# A nanobody against a Thermoprotei aspartic protease

The surface that this nanobody covered on a clan AA aspartic protease from Thermoprotei was built of strands and their connecting loops. It presented leucine, phenylalanine and proline side chains, interspersed with arginines and acidic groups.

Target sequence: MAFHVGITFAEVEISGRRYRALVDTGFNGELVVSRRVAEEAGLRPFRTRERVLADGRVVKTGVAVAVVKINGEETEAFVEILDELPLDVLIGVYALERLGYVVDPRTGRLEKIGMYLI

Starting nanobody: QVQLQESGGGLVQPGGSLRLSCAASGSISSPYVMGWYRQAPGKQREPVAISNSRGNTDYAEPVKGRFTISRDNAQNKVYLQMNSLKPEDTAVYYCWLLRSMFLDTSWGQGTQVTVSS

The two are predicted to dock like this:
């Protein structure tokens, strides 16, 4: 699947709580949430990772596993907790591809793969 | 390092209009999202508007139909056109930029918007 630059919004449910998420095809990962969302959804990190920001600062993030529902379809996903995220939830291409979605490059909308394919 | 500079805040009467600008400088080297938050005295910071490089936008409910976010990709600027301003729009307005590949966020220092007679 080719990466696409369109951005759209989706409803996501994380451990039973609903959020409006930004789909970001520039993010090659699964999910990132703010600390507030992580606390509200009861996410329990099982490890930390370090991210080196482009300016050289090092931040630590927590990583949890959660059942997430995106547009009504469930998957298990890694969820990274990033305190400085200016959004509730960011969804990357790997979570969408697992559920069979792509972003239409003409419209920026989520489209379900396989409705018209074998 | 991306740096943001806001401009266009000020004092305006109810029903008036104001246009905020936010210019991004430095090495972006990534797809990015830009947006606006606001914070009124004694209240939590709240989202106002979001724009991406492709022109997709979203707005908070209190401002839908009155505010328009737009983007100038050639100059790496984002604008917030605020029409039909109300006293409850009084706040410090913050520009932000999230670089998608790095997941880092830059914030502006804020610009005051005051709507009163």
């Amino acid at each position: 699947m080719a990466f696409h630059v369109g951005i759209t919004f989706a409803e996501v449910e994380i451990s039973g709580r609903r959020y409006r998420a930004l789909v970001d095809t520039g993010f090659n990962g699964e999910l990132v949430v703010s600390r507030r969302v992580a606390e509200e959804a009861g996410l329990r990190p099982f490890r930390t990772r370090e991210r080196v920001l482009a300016d050289g600062r090092v931040v630590k993030t927590g990583v949890a596993v959660a059942v997430v529902k995106i547009n009504g379809e469930e998957t298990e996903a890694f969820v990274e907790i990033l305190d400085e995220l200016p959004l509730d939830v960011l969804i990357g291409v790997y979570a969408l591809e697992r559920l069979g979605y792509v972003v239409d490059p003409r419209t920026g909308r989520l489209e379900k793969i396989g409705m018209y394919l074998i | 390092q991306v740096q943001l500079q806001e401009s266009g805040g000020g004092l305006v009467q109810p029903g008036g209009s104001l246009r905020l600008s936010c210019a991004a400088s430095g090495s972006i080297s990534s797809p990015y999202v830009m947006g606006w938050y606001r914070q009124a005295p004694g209240k939590q910071r709240e989202p106002v508007a979001i724009s991406n490089s492709r022109g997709n936008t979203d707005y908070a409910e209190p401002v839908k139909g009155r505010f328009t976010i737009s983007r100038d990709n050639a100059q790496n600027k984002v604008y917030l056109q605020m029409n039909s301003l109300k006293p409850e729009d009084t706040a410090v307005y913050y520009c932000w930029l999230l670089r998608s590949m790095f997941l880092d966020t830059s914030w502006g220092q804020g610009t005051q918007v005051t709507v009163s007679s």

All structures and outcomes were computed, and none has been checked by experiment. Residues are numbered sequentially along each chain, without an antibody numbering scheme. Each variant was made by substitution in the best nanobody so far, called the template.

## CDR3 and the target's nonpolar side chains

The first substitution, Leu98Thr, replaced a CDR3 leucine that rested against target Pro86. The variant was inferior by the score and could not be placed reliably on the target. Threonine is shorter and more polar than leucine, so it may have covered the proline less well.

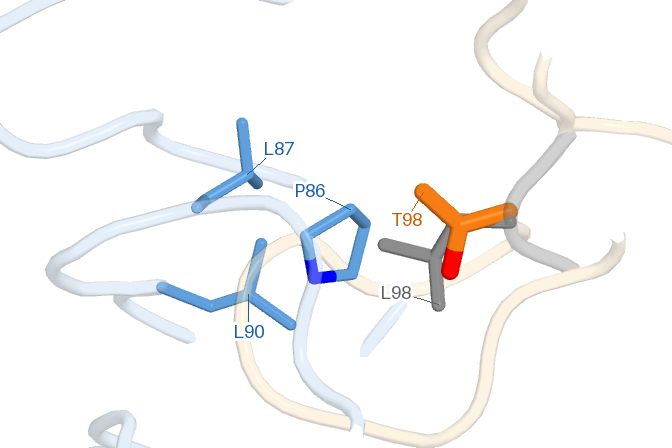
Leu98Thr, overlaid on the earlier pose, with the old side chain gray, the new one orange, and target Pro86, Leu87 and Leu90 blue. Only one of the repeated predictions is pictured each time, with dashes for its possible hydrogen bonds; the text counts only contacts that most of the models share.

Further along CDR3, Leu103Phe changed a residue in contact with target Phe27. It underperformed in silico, and the starting design remained the template. No dependable binding geometry emerged, although a rigid ring may have been an awkward fit in the leucine's place.

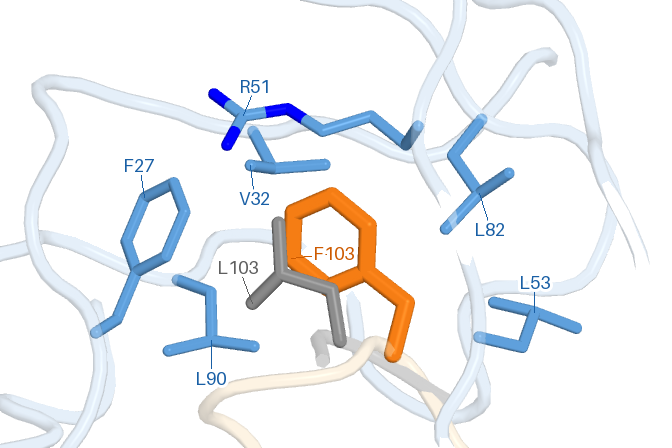
Leu103Phe among target Phe27, Val32, Arg51 and Leu53.

Leu98Phe and Thr105Val together altered two CDR3 residues that both lay against target Pro86. The modelled interaction got stronger, and this variant became the template. Phe98 reached target Leu82, Leu85, Pro86 and Leu90, while Val105 met Glu84 and Pro86. Binder Leu103 gained contact with target Val32, and binder Asp104 formed a salt bridge to target Arg57, though binder Arg99 also came near that like charge. Fuller burial of the leucine-rich patch was a likely benefit, but neither substitution could be credited alone.

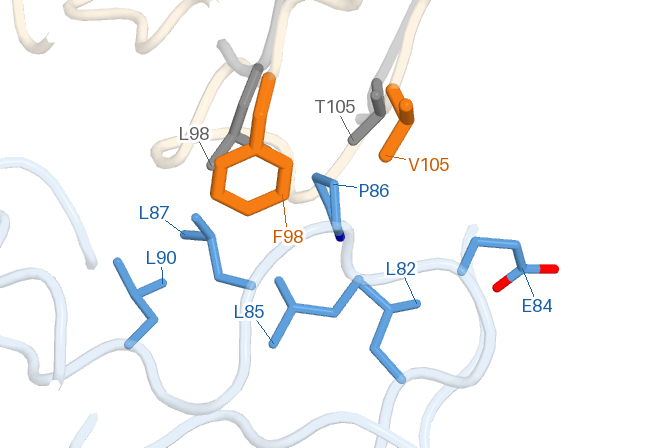
Leu98Phe and Thr105Val beside target Leu82, Glu84, Leu85, Pro86 and Leu90.

In the new template, binder Leu103 sat against target Phe27, Val32 and Arg51. Leu103His put an imidazole there and was far inferior by the score. Its placement was uncertain, but a polar ring would plausibly pay to shed water among these largely nonpolar neighbours.

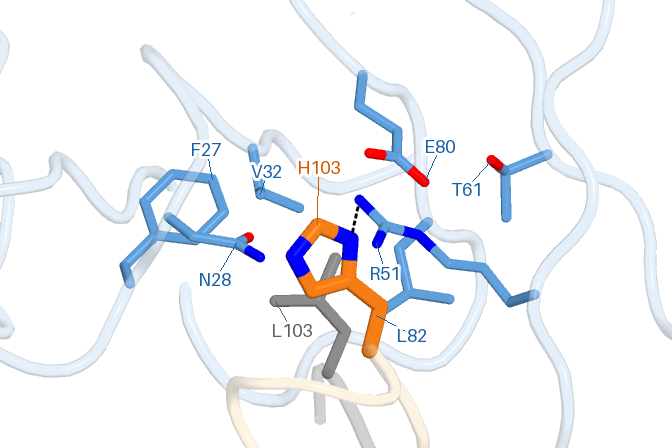
Leu103His with target Phe27, Val32, Arg51 and Glu80.

Ile50Val shortened a CDR2 residue touching target Phe9 and Leu87, while Leu103Pro replaced the leucine against target Phe27, Val32 and Arg51. The pair underperformed badly in silico and yielded no trustworthy arrangement of the complex. Proline may have distorted CDR3, and valine offered less surface, but their effects were not separated.

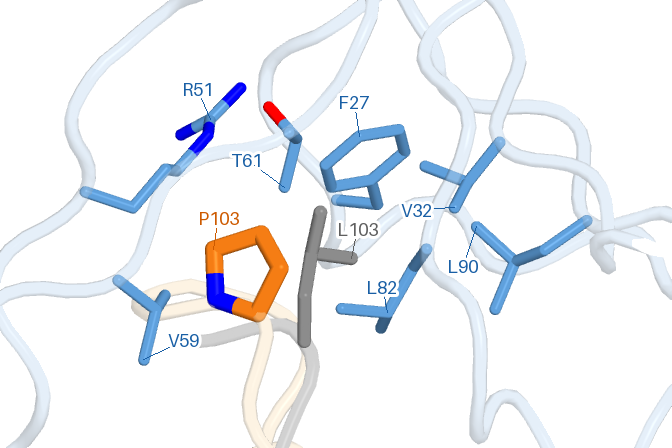
Leu103Pro near target Phe27, Val32, Arg51 and Leu82.

## The CDR2 edge and the middle of CDR3

Asn52Asp put a charge on a CDR2 residue that only grazed target Ile7 and Thr8. The variant was superior by the score and was carried forward. Asp52 made similarly faint contact, now with target Ile7 and Leu22, so the contacts did not explain the gain.

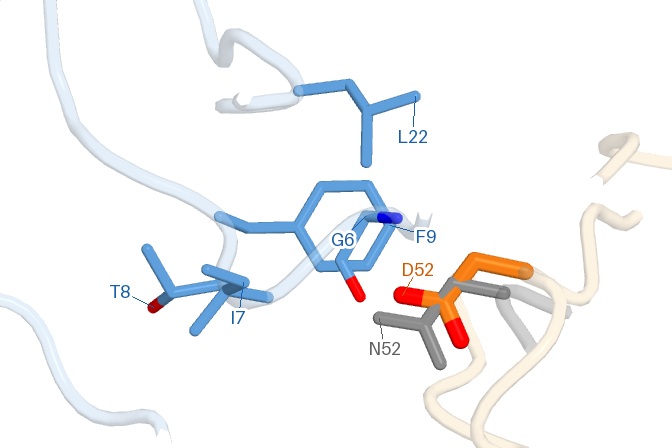
Asn52Asp beside target Ile7, Thr8, Phe9 and Leu22.

The next variant combined Ile50Thr, at the contact with target Phe9 and Leu87, with Asp104Ser, at the CDR3 residue that touched target Leu53 and paired with Arg57. The modelled interaction became much weaker. Thr50 only brushed target Pro86 and Leu87, and Ser104 had no consistent partner. Binder Asp52 gained contact with target Phe9, but binder Asp58 lost its packing against target Phe9 and Arg20, and binder Tyr37 its hydrogen bond to the backbone of target Pro86. Giving up both nonpolar contact and an ion pair probably accounted for the decline.

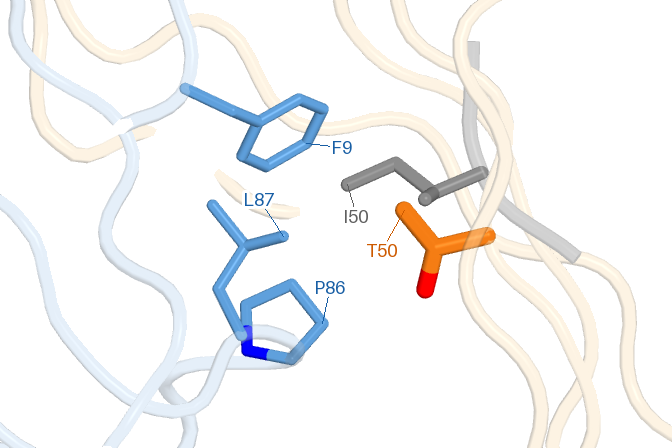
Ile50Thr with target Phe9, Pro86 and Leu87.

Arg54Ser trimmed a CDR2 arginine that skimmed target Val5, Gly6, Thr107 and Gly108. The score was essentially unchanged, and the template was kept. Ser54 made no lasting contact, suggesting that the arginine's glancing contacts had contributed little.

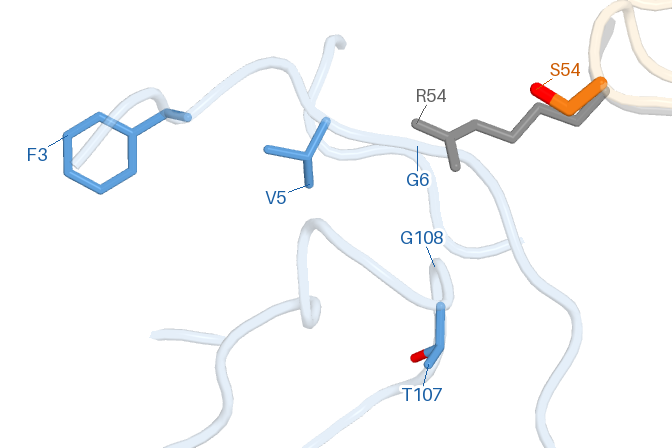
Arg54Ser near target Val5, Gly6, Thr107 and Gly108.

Leu103Arg brought a positive charge to the CDR3 position against target Phe27, Val32 and Arg51. By the score, it was markedly inferior. The nanobody shifted, leaving Arg103 in marginal contact with target Gly26 and Ala54. Binder Phe98 lost target Pro86, and binder Ser100 lost target Leu90. A charged group was probably hard to accommodate between nonpolar residues and another arginine.

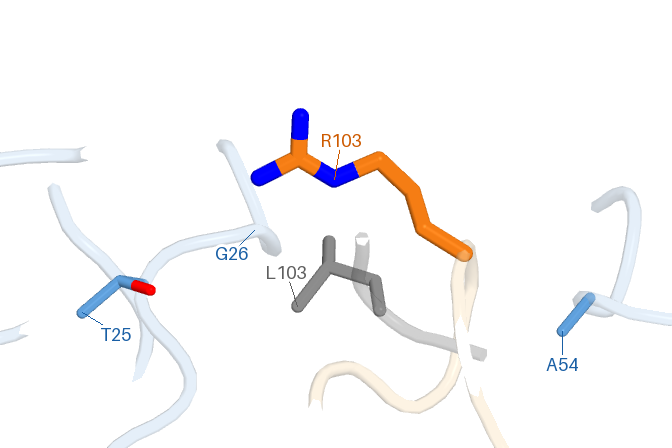
Leu103Arg, with the old binder overlaid on the new pose, near target Thr25, Gly26 and Ala54.

Phe102His exchanged the CDR3 ring lying against target Leu53 for a smaller, more polar one. The modelled interaction weakened. His102 still touched that leucine, but the hydrogen bond from binder Tyr37 to the backbone of target Pro86 disappeared. Histidine may have been a poorer partner for an aliphatic surface.

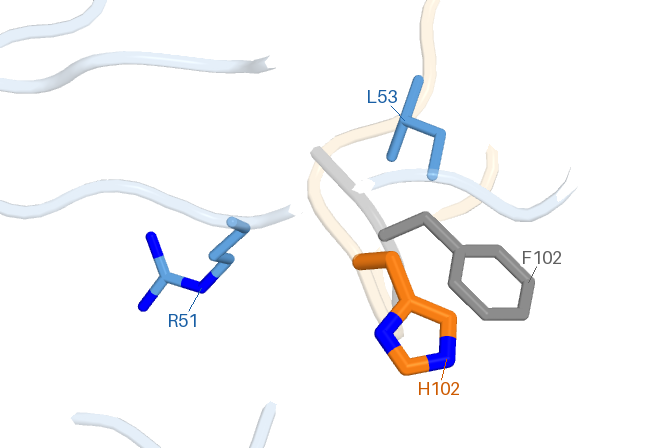
Phe102His beside target Arg51 and Leu53.

## The salt bridges and their surroundings

Asp58Trp replaced a CDR2 aspartate that lay against target Phe9 and Arg20 and formed a salt bridge with the latter. This variant underperformed in silico. Trp58 touched both residues but could not pair with the charge, and the bridge from binder Asp104 to target Arg57 was lost too. In this template, added bulk apparently did not repay the lost ion pairs.

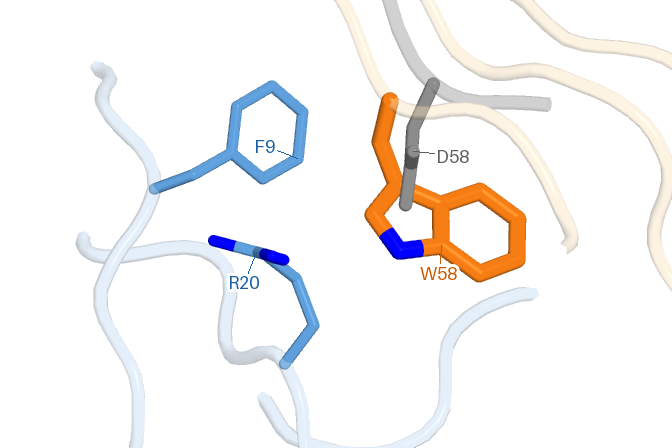
Asp58Trp with target Phe9 and Arg20.

Asn56Tyr changed a CDR2 residue that touched target Phe9 and hydrogen-bonded to the backbone of Ile7. It came with Leu103Phe, at the contact with target Phe27, Val32 and Arg51. The combination was far inferior by the score, and its binding mode was unresolved. Leu103Phe had already been unfavourable in the starting design, so the tyrosine's share remained unknown.

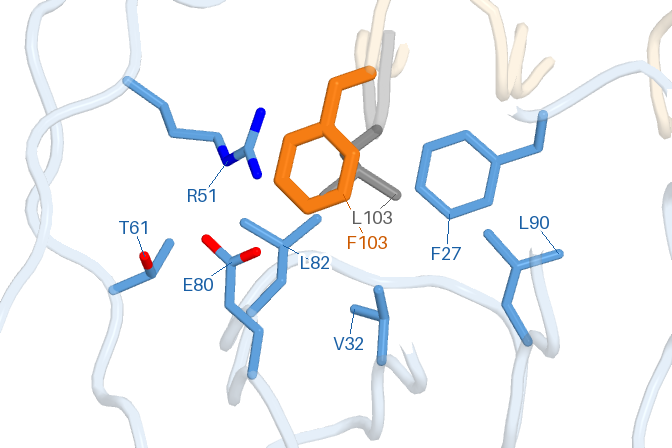
Leu103Phe among target Phe27, Val32, Arg51 and Thr61.

Asp104Asn removed the charge, while keeping the approximate shape, of the residue that touched target Leu53 and bridged to Arg57. The modelled interaction got much weaker. Asn104 barely reached target Leu53 and Asp55, and binder Leu103 lost target Val32. New contacts from binder Val33 to target Ile7 and binder Phe102 to target Ala54 did not compensate. So large a loss from so small a change pointed to the salt bridge as an anchor for CDR3.

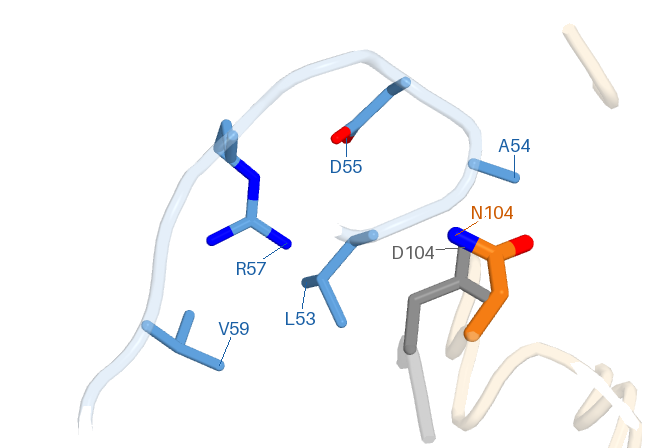
Asp104Asn beside target Leu53, Asp55 and Arg57.

Thr57Val swapped a hydroxyl for a methyl on a CDR2 residue at the fringe of target Phe9. It performed on a par with the template in silico and was not retained. Val57 was equally peripheral, which probably explained the indifference.

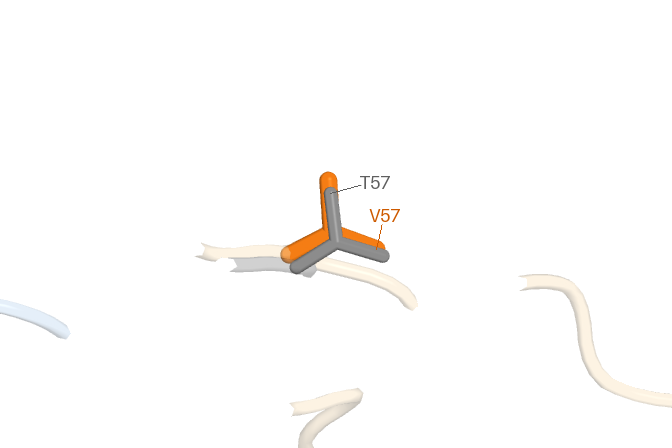
Thr57Val, with no target residue close enough to be drawn.

## The surface around target Asp24 and Phe27

Leu103Ile moved the branch point of the side chain nestled against target Phe27, Val32 and Arg51. The variant underperformed severely in silico, and no reliable placement was found. Because the two isomers are similarly hydrophobic, the result suggested a requirement of shape, with branching next to the backbone poorly tolerated.

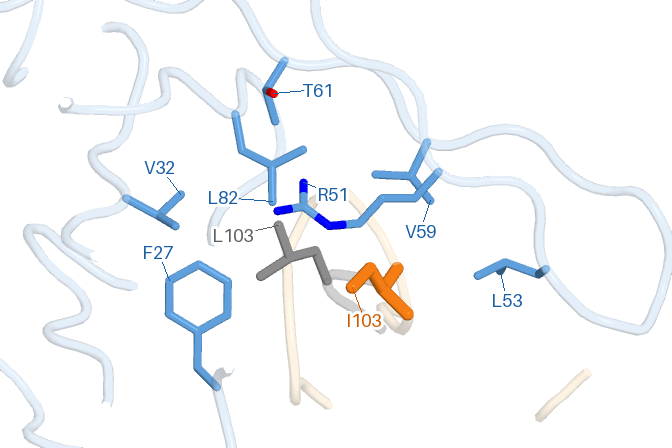
Leu103Ile, overlaid on the earlier pose, among target Phe27, Val32, Arg51 and Val59.

Leu103Ala cut back the same contact, while Asp104Glu lengthened the acid that met target Leu53 and Arg57. Together they were greatly inferior by the score, and the complex could not be modelled with confidence. Alanine may have left a cavity, and glutamate may have misplaced the charge, but neither was tested alone.

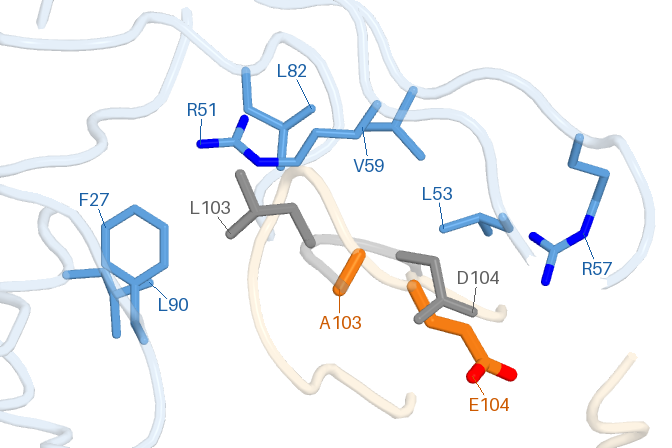
Leu103Ala and Asp104Glu, overlaid on the earlier pose, with target Phe27, Arg51, Leu53 and Arg57.

In CDR1, Val33His enlarged a residue that had only slight contact with target Leu22. It outperformed the template in silico and took its place. His33 settled against target Leu22 and hydrogen-bonded to Asp24, while binder Asn56 gained a hydrogen bond to the backbone of target Gly6. The imidazole seemed to suit a mixed site, offering a ring to the leucine and a donor to the carboxylate.

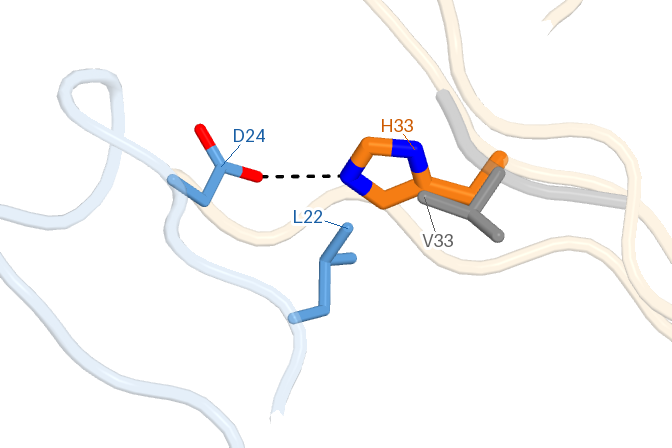
Val33His beside target Leu22 and Asp24.

Ser100Pro replaced a CDR3 serine that hydrogen-bonded to target Asp24 and touched Leu90, and Leu103Met changed the residue against target Phe27, Val32 and Arg51. The modelled interaction stayed about as strong, and the template stood. Pro100 met target Phe27 and Leu90, while Met103 kept the leucine's partners and added target Thr61 and Leu82. Hydrogen bonds from binder positions 52, 56 and 100 were lost, though the backbone of binder Gln1 gained one to target Asp55. Gains and losses may have cancelled, with flexible, nonpolar methionine adapting to the leucine's site.

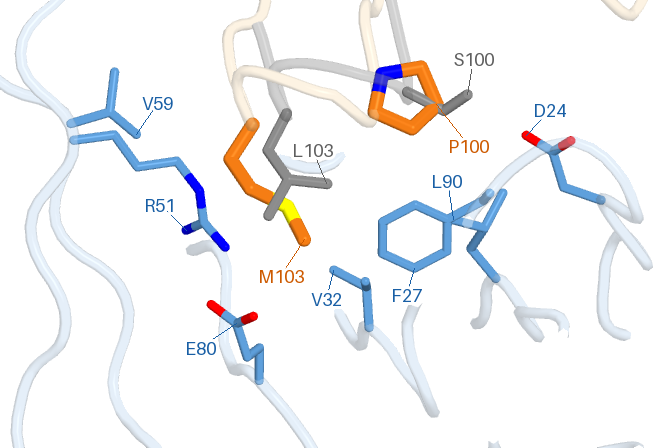
Ser100Pro and Leu103Met with target Asp24, Phe27, Val32, Arg51 and Leu90.

## The flanks at target Arg20 and Leu53

Asp58Trp, at the contact with target Phe9 and the salt bridge to Arg20, was paired with Phe102Tyr, at the contact with target Leu53. The variant was comparable by the score and was not adopted. Both new rings touched the same residues as their predecessors. Asp58Trp alone had been unfavourable, but the template had since acquired His33, so the difference could not be assigned to the tyrosine.

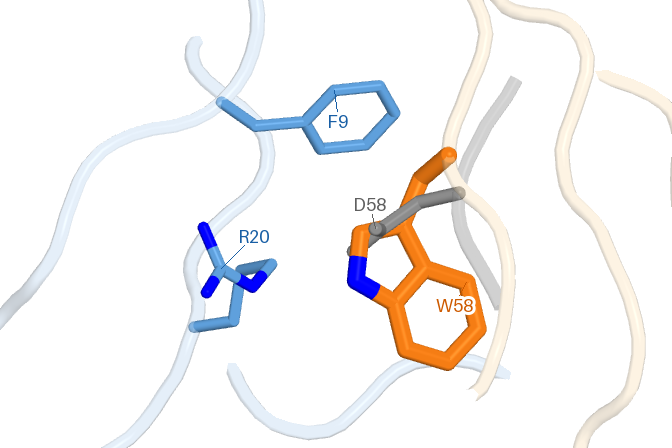
Asp58Trp next to target Phe9 and Arg20.

## The interface as a whole

The best design carried Val33His, Asn52Asp, Leu98Phe and Thr105Val. It was far superior to the starting nanobody by the score, and its interface was predicted with moderate confidence.

Final nanobody: QVQLQESGGGLVQPGGSLRLSCAASGSISSPYHMGWYRQAPGKQREPVAISDSRGNTDYAEPVKGRFTISRDNAQNKVYLQMNSLKPEDTAVYYCWLFRSMFLDVSWGQGTQVTVSS

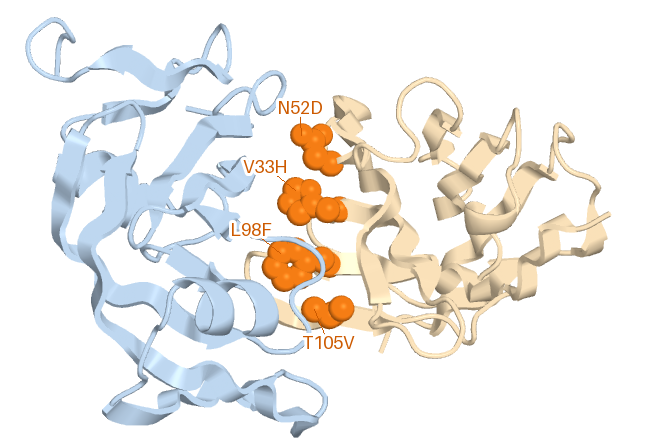
The final complex, with the target pale blue, the binder pale orange, and side chains that differ from the start as orange spheres.

The predictions favoured a CDR3 that combined fitted nonpolar side chains with a well-placed charge. Binder position 103 called for leucine against target Phe27, Val32 and Arg51, with methionine tolerated alongside Pro100, and position 104 for aspartate opposite target Arg57. Binder Phe98 and Val105, favoured as a pair, joined Tyr37, Trp96 and Trp107 in covering the target's Pro86 loop. At binder position 102, phenylalanine was preferred to histidine against target Leu53.

Outside CDR3, the models favoured binder His33 bonded to target Asp24, and binder Asp52, which hydrogen-bonded to target Thr8 in the final complex. Support for keeping binder Ile50 and Asp58 was less decisive, while positions 54 and 57 tolerated the substitutions tried. The changes to avoid, by these predictions, were a small polar residue at binder position 98, loss of the charge at 104, and an aromatic, charged or β-branched side chain at 103.